# A minibinder against a fructose-subfamily IIA protein

The target was the PTS system fructose subfamily IIA component from Anaerococcus: MKNAVILTGHGQIASGIYSSVKMIAGEFENIRICEFKEGENYEKLDEKLEKAYEDLKAYDNIVVLADIGGGTPFNRAVLSLSKYDKISFVSGVNFEMLYYALTSEIADLDLYIKDIIDHAKASVFRFE

The starting design was a minibinder of 63 residues: HQRPSEIYLEVIEAFLEILRRKAGGDEALYLEYVEENARNFDFARQQIAADEANPKGENSIEI

A model of the two together, with the target as the first chain:
């Protein structure tokens, strides 16, 4: 399989979004969840992120999806994992971003990332 | 315990290194990538400026 996801965020947002994807589309093997829990130190989160990378490094591309740009989960992922090749860091995760990140077979990392971001943005609209 | 400005500077440096690797040693291409991604750094730049204006870290909230 070509693409894998490390999903990270504050509290239960990561497991919460994934629970909705599981309800609609079933279980995926190409995901690891790294939650940043209240009172947790950065070292614990860094260990989760490195473990998630080790579990998924056989995939051609890895995307880190985070809840908040510049938040602790996003920053620790960049600081821990930016040394690796074929990894990208994206913030503002929602249901459609995660769904397309897990299901897309786009092999080119730049096109893959553009596609999941485009889907995420398109999913946010006001009915008028 | 790192100050917010130190953390965000490290994050910016990590992203710049990613862009250097993507540019493959081509300085003009690297500078083009930096310009294309300039807005991606806005939040970090704002956090650095806010931290530098608050030397004691009063009322800081870490996200």
């Amino acid at each position: 399989m070509k693409n894998a996801v490390i999903l990270t965020g504050h509290g239960q947002i990561a497991s919460g979004i994934y629970s909705s994807v599981k309800m609609i589309a079933g279980e995926f093997e190409n995901i690891r969840i790294c939650e940043f829990k209240e009172g947790e130190n950065y070292e614990k989160l860094d260990e989760k992120l490195e473990k998630a990378y080790e579990d998924l490094k056989a995939y051609d591309n890895i995307v880190v999806l985070a809840d908040i740009g510049g938040g602790t989960p996003f920053n620790r992922a960049v600081l821990s994992l930016s040394k690796y090749d074929k990894i990208s860091f994206v913030s503002g995760v929602n249901f459609e971003m995660l769904y397309y990140a897990l299901t897309s077979e786009i092999a080119d990392l730049d096109l893959y990332i553009k596609d999941i971001i485009d889907h995420a943005k398109a999913s946010v609209f006001r009915f008028e | 315990h790192q100050r917010p400005s130190e953390i965000y500077l490290e994050v910016i440096e990590a992203f710049l290194e990613i862009l250097r690797r993507k540019a493959g040693g081509d300085e003009a291409l690297y500078l083009e990538y930096v310009e294309e991604n300039a807005r991606n750094f806005d939040f970090a730049r704002q956090q650095i400026a806010a931290d530098e204006a608050n030397p004691k870290g009063e009322n800081s909230i870490e996200i």

The site ran from the target's glycine-rich loop, Gly69 to Gly71, along a helical stretch bearing Phe74, Asn75, Val78 and Leu79, to Ser82 in a loop and Phe89 on a strand. The binder laid its first helix along this surface, while Phe43 of its second helix rested on target Gly70. Its C-terminal tail reached the target's His10, Tyr42 and Thr72.

All structures and outcomes here were computed, and no affinity was measured. Each step made one replacement in the running best and was judged against it.

## The tail and the second helix

Step 1 put valine in place of the binder's Ile63, which lay against target Gly70 and Gly71 and hydrogen-bonded through its backbone to His10 and Thr72. The replacement was predicted to weaken binding. No reliable pose emerged, so poorer packing by the shorter side chain remained only a possibility.

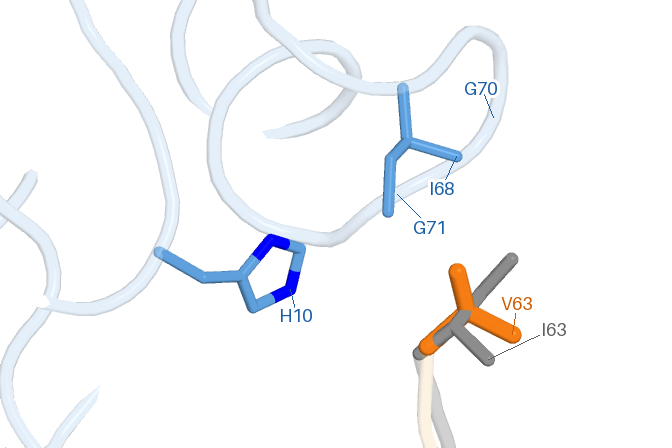
Valine in place of Ile63, with the old side chain gray, the new one orange, and target His10, Ile68, Gly70 and Gly71 blue. These views use one predicted model apiece and draw its polar contacts as dashes; some don't hold up in repeat predictions, and the text doesn't count them.

Step 2 tried lysine in place of Ala44, a second-helix residue with no consistent target contact. The calculation strongly disfavored it. The binder's placement became uncertain, perhaps because a long, charged side chain disturbed its own packing.

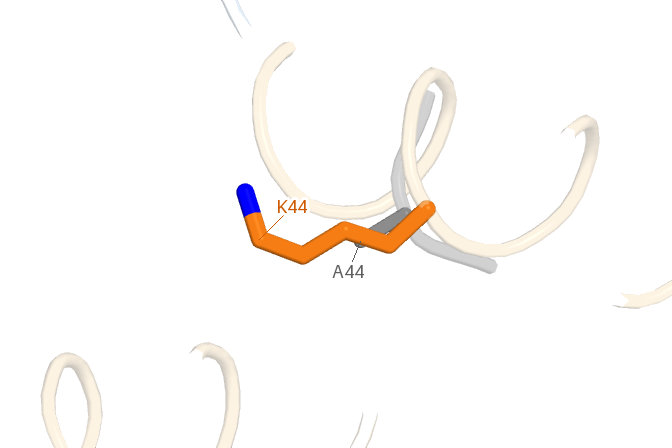
Lysine in place of Ala44, with no target residue near enough to draw.

In step 3, arginine stood in place of Ile63, beside the target's glycine-rich loop. This was predicted to diminish binding, and the starting design remained the running best. The complex could not be modelled reliably, though glycines would offer arginine no opposite charge to pair with.

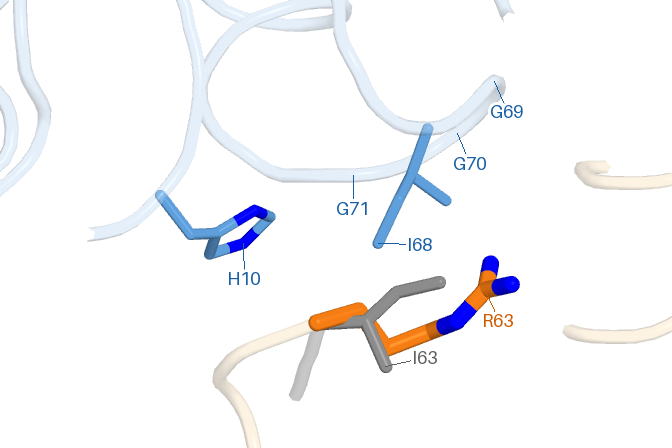
Arginine in place of Ile63, near target His10 and Ile68 through Gly71.

## The first helix and the Ser82 region

Step 4 introduced tyrosine in place of Ile18, which touched target Ser82 and Phe89 from the first helix. It was predicted to strengthen binding greatly, and Tyr18 was carried forward. The tyrosine kept both contacts, reached target Ile87 and hydrogen-bonded to its backbone. A longer, hydroxyl-tipped ring probably suited a spot where nonpolar surface adjoined an accessible strand backbone. The gain came despite the loss of binder Lys22's salt bridge to target Asp110, and of packing by binder Phe15 and Ile63 on target Phe74 and Gly70, respectively.

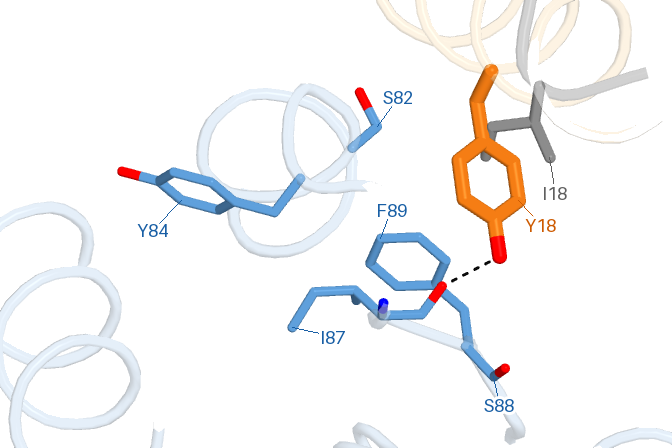
Tyrosine in place of Ile18, among target Ser82, Tyr84, Ile87, Ser88 and Phe89.

Step 5 set asparagine in place of Ala14, a helical turn away, which only grazed target Val78, Leu79 and Ser82. The replacement was predicted to weaken binding sharply. Asn14 did rest against Leu79, so added contact alone was no benefit. Its amide may have lacked a hydrogen-bond partner there.

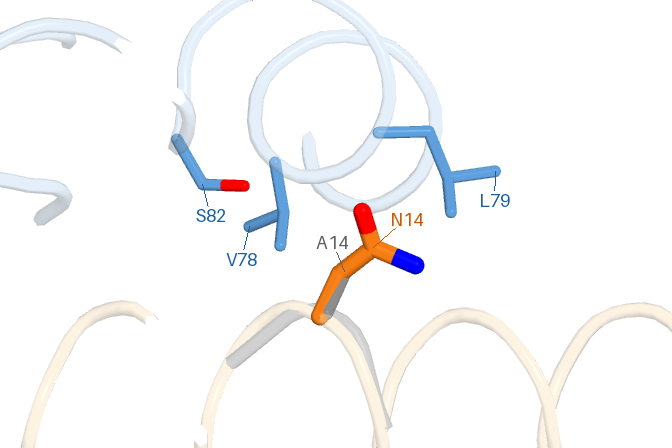
Asparagine in place of Ala14, facing target Val78, Leu79 and Ser82.

Step 6 put tyrosine in place of Arg21. From late in the first helix, the arginine hydrogen-bonded to the backbone of target Ser82, leaned on Lys83 and formed a salt bridge with Asp85. The variant was heavily disfavored by the calculation. It gave no dependable pose, but a neutral ring could not have kept the charge pairing, a likely cost.

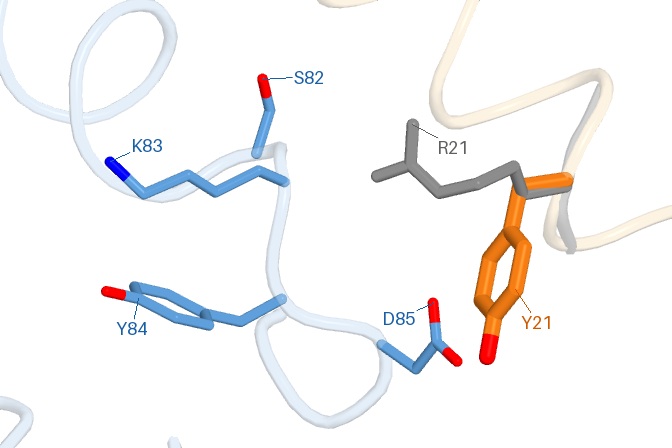
Tyrosine in place of Arg21, overlaid on the earlier design's pose beside target Ser82 through Asp85.

## The tail and the first helix's nonpolar face

Step 7 tested glutamine in place of Ile63, which now touched target Gly71 and retained its backbone bonds to His10 and Thr72. It was predicted to diminish binding greatly. The bound arrangement was unresolved. Since glutamine offered the same backbone groups, the isoleucine's branched, nonpolar side chain probably mattered too.

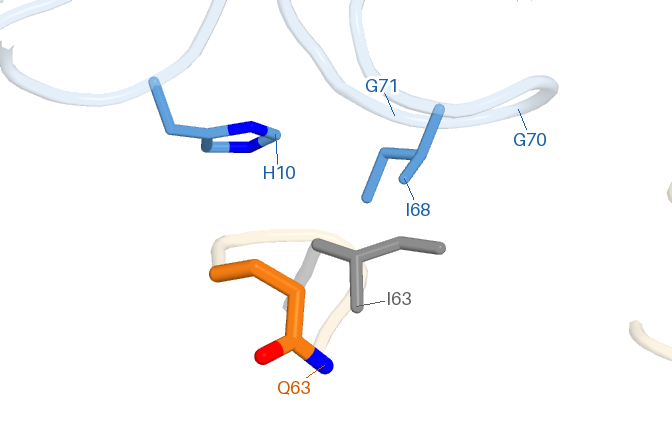
Glutamine in place of Ile63, near target His10, Ile68, Gly70 and Gly71.

Next door, step 8 used phenylalanine in place of Glu62, which hydrogen-bonded to target Tyr42. The calculation disfavored this by a wide margin. No trustworthy complex resulted, although phenylalanine's inability to preserve that bond offered a plausible reason.

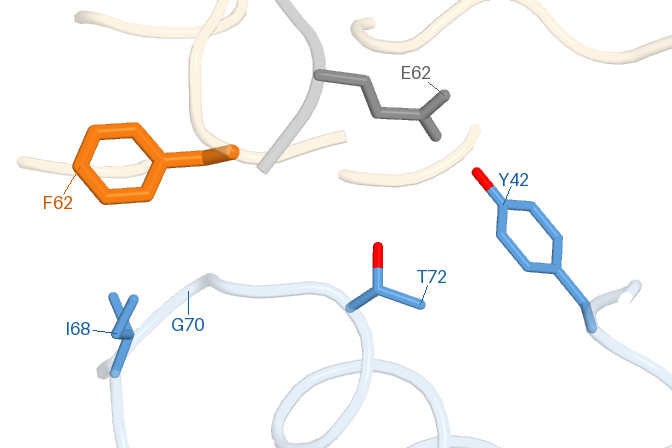
Phenylalanine in place of Glu62, overlaid on the earlier design's pose with target Tyr42, Ile68, Gly70 and Thr72.

Step 9 brought tryptophan in place of Phe15, which met target Val78 from the middle of the first helix. The replacement was predicted to weaken binding substantially. Its contacts could not be assigned with confidence, but the larger ring system may have crowded the target's helix.

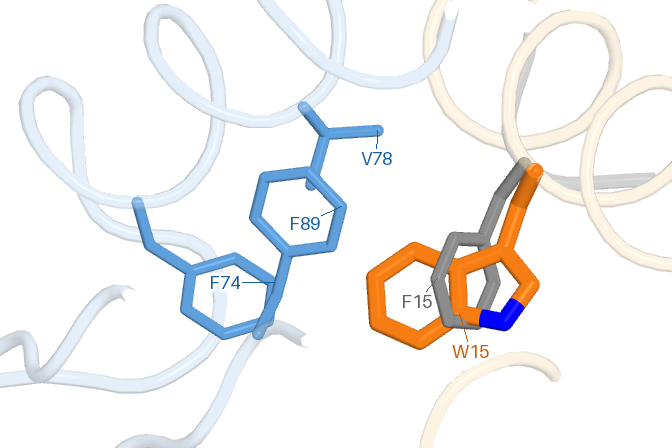
Tryptophan in place of Phe15, beside target Phe74, Val78 and Phe89.

Step 10 put leucine in place of Ile7, which lay against target Tyr42 early in the first helix. Leucine was strongly disfavored by the calculation. The binder found no well-defined position. Because the two residues are isomers, the result pointed to side-chain shape more than size.

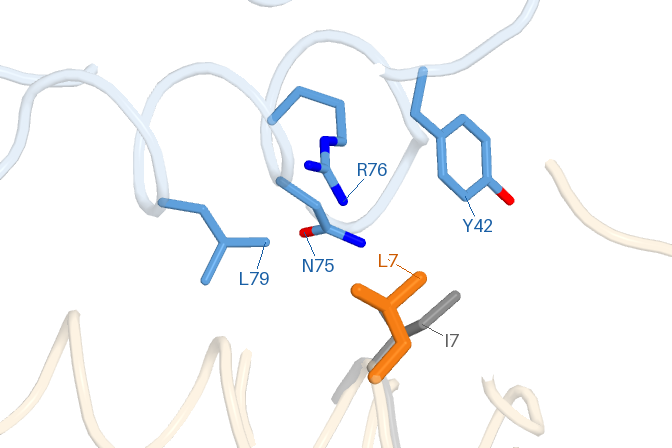
Leucine in place of Ile7, with target Tyr42, Asn75, Arg76 and Leu79.

## The second helix and the interface rim

Step 11 tried alanine in place of Leu31, a second-helix residue without a lasting target contact. This was predicted to boost binding, and Ala31 joined Tyr18 in the running best. The alanine made no regular contact either, so the interface did not explain the gain. An effect on the binder's own fold was possible.

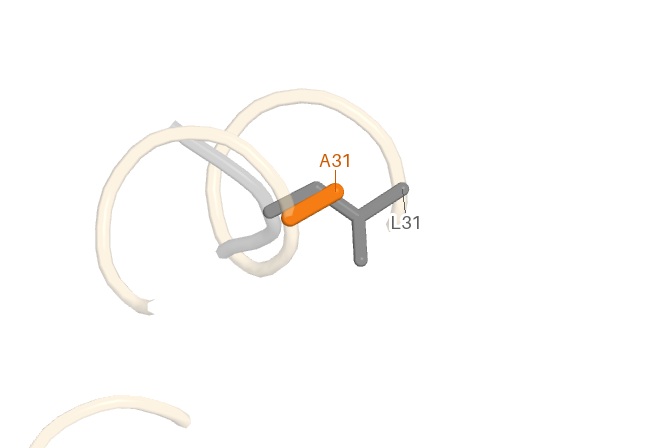
Alanine in place of Leu31, with no target residue close enough to show.

In step 12, glutamate stood in place of Gln46, also on the second helix and without a regular target partner. Predicted binding was essentially unchanged, and glutamine stayed. Glu46 likewise engaged nothing consistently, which probably left its charge with little influence.

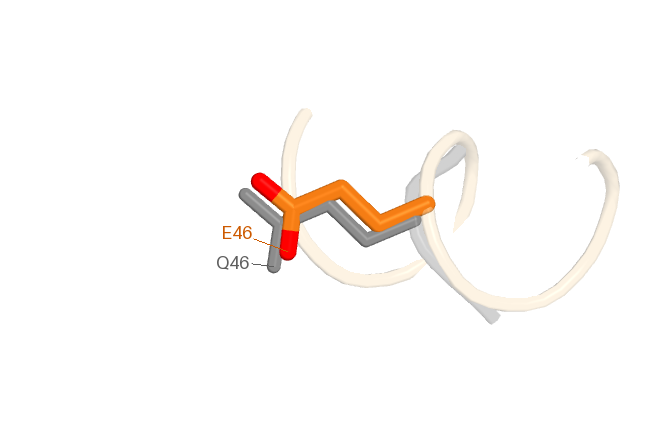
Glutamate in place of Gln46, with no target residue within drawing range.

Step 13 set leucine in place of Asn40, another second-helix residue lacking a persistent target contact. The calculation favored it, and Leu40 was carried forward. The leucine settled against target Phe74, plausibly covering that ring better than a polar amide could. Elsewhere, binder Phe15 gained contact with target Phe89, while binder Val11 lost contact with target Val78.

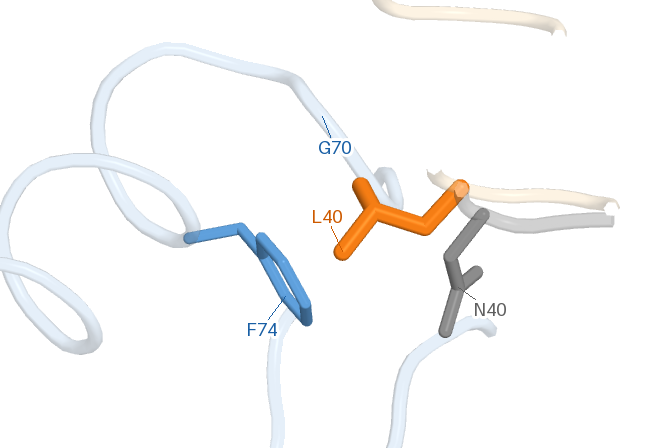
Leucine in place of Asn40, near target Gly70 and Phe74.

Step 14 reversed a charge on the first helix, with lysine in place of Glu10, which only brushed target Leu79. The calculation showed no clear preference, so Glu10 remained. Lysine made the same glancing contact, suggesting that charge mattered little here.

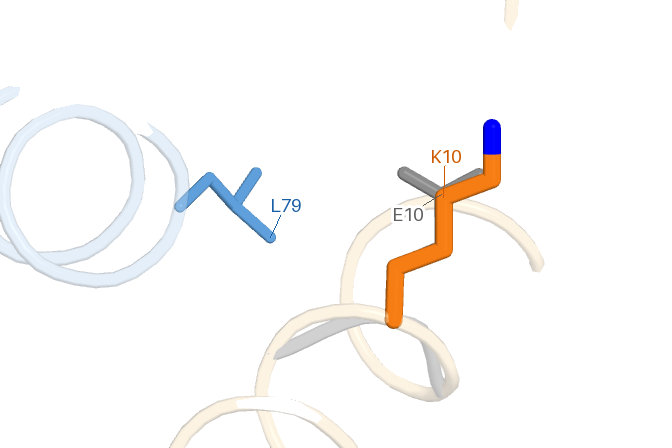
Lysine in place of Glu10, beside target Leu79.

Step 15 tested valine in place of Leu40, the binder's partner for target Phe74. It was predicted to weaken binding. Valine scarcely reached the ring and was probably too short to cover it. A new contact between binder Glu62 and target Phe36 did not make up the difference.

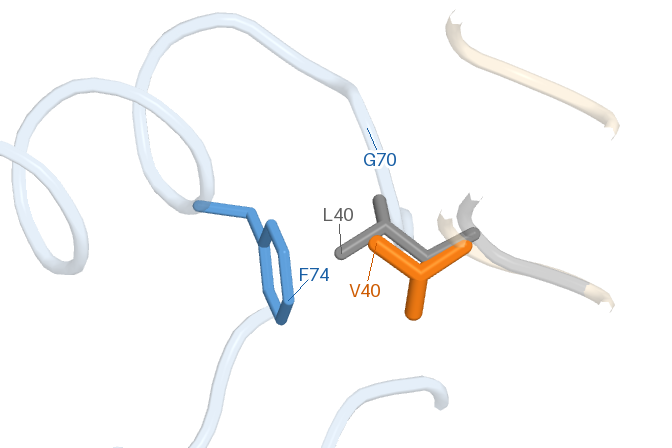
Valine in place of Leu40, near target Gly70 and Phe74.

## The glycine-rich loop and the adjoining target helix

Step 16 put serine in place of Tyr8, a first-helix residue that lay against target Gly70 and Asn75 and hydrogen-bonded to both, at the backbone in Gly70's case. The replacement was predicted to diminish binding severely. Ser8 held no stable target contact, suggesting that a hydroxyl was of little use without the ring's reach and surface. New contacts from binder Glu10, Val11 and Phe43 to target Leu79, Val78 and Gly69, respectively, failed to compensate.

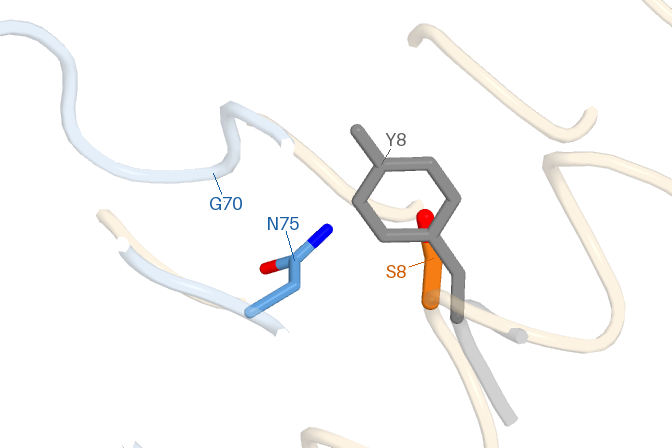
Serine in place of Tyr8, facing target Gly70 and Asn75.

Step 17 again tried valine in place of Ile63, which at this stage touched target Gly71 and bonded through its backbone to Thr72. Predicted binding stayed about level, and isoleucine was retained. Val63 kept the Gly71 contact and the backbone pairing with Thr72, and its backbone also bonded to target His10. The contrast with step 1 suggested that the intervening replacements had made a shorter side chain tolerable.

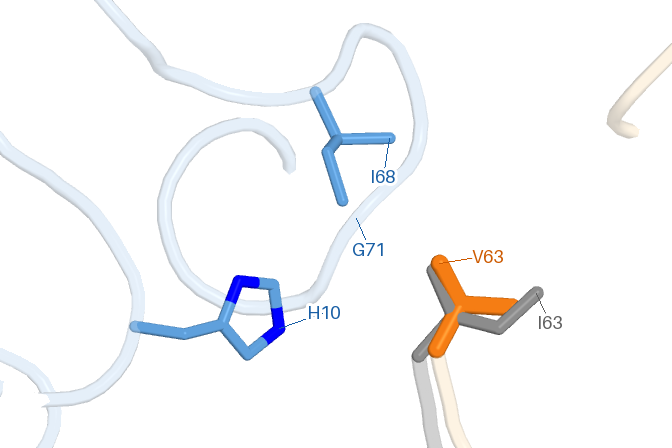
Valine in place of Ile63, near target His10, Ile68 and Gly71.

Step 18 introduced histidine in place of Ala14, still in light contact with target Val78, Leu79 and Ser82. It was neither favored nor disfavored by the calculation, and alanine stayed. His14 rested on Leu79 as asparagine had, so neither size nor polarity alone explained step 5. The flat ring may have suited leucine better, but the surrounding binder had also changed.

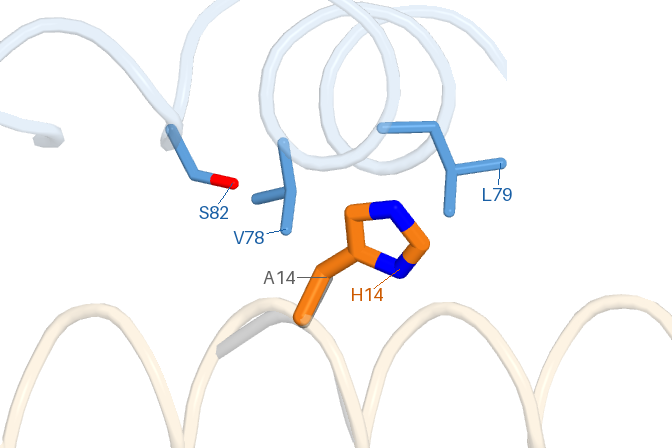
Histidine in place of Ala14, facing target Val78, Leu79 and Ser82.

Step 19 returned to leucine in place of Ile7, which still leaned on target Tyr42. The replacement was predicted to weaken binding. Leu7 lost Tyr42 and only skimmed target Asn75, Arg76 and Leu79. Together with step 10, this suggested that isoleucine's branching directed it toward the tyrosine ring.

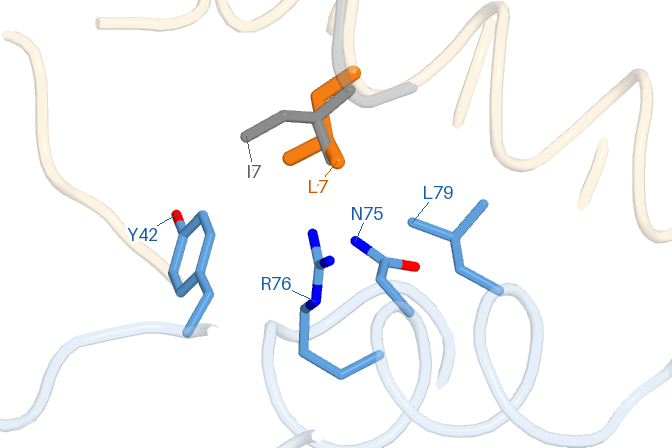
Leucine in place of Ile7, among target Tyr42, Asn75, Arg76 and Leu79.

## The interface as a whole

The best design overall came from step 13 and carried Tyr18, Ala31 and Leu40. It had a confidently modelled interface and was strongly favored over the start by the calculation.

Its sequence was: HQRPSEIYLEVIEAFLEYLRRKAGGDEALYAEYVEENARLFDFARQQIAADEANPKGENSIEI

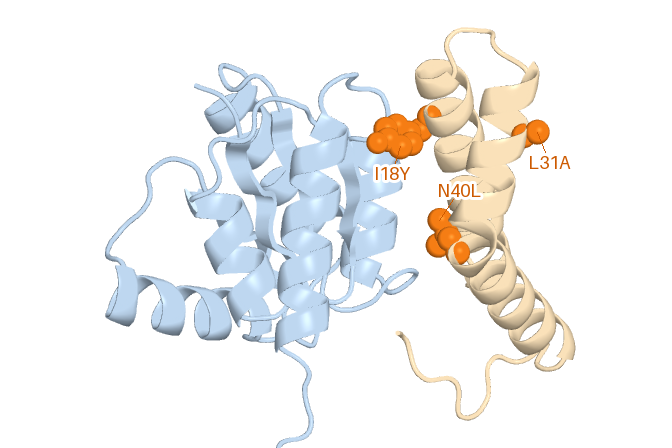
The whole final complex, with the target pale blue, the binder pale orange and side chains that differ from the start as orange spheres.

The predictions favored a first helix that combined nonpolar packing with hydrogen bonds to the target's backbone. Tyrosines at binder positions 8 and 18 supplied both, at target Gly70 and Ile87, while arginine at 21 paired with target Asp85. Binder Ile7, Val11 and Phe15 formed a nonpolar face, supported by leucine at 40, which was long enough to reach target Phe74. Alanine was preferred to leucine at 31 for no visible interface reason. In the tail, the calculation favored glutamate at 62 to bond with target Tyr42, and a branched, nonpolar residue at 63, where valine matched isoleucine only in the later design.

The predictions argued against shortening binder residues 8 or 40, exchanging the charged side chains at 21 or 62 for aromatic rings, enlarging the ring at 15, and putting long polar residues at 44 or 63. They also disfavored asparagine at 14 and even the modest change from isoleucine to leucine at 7.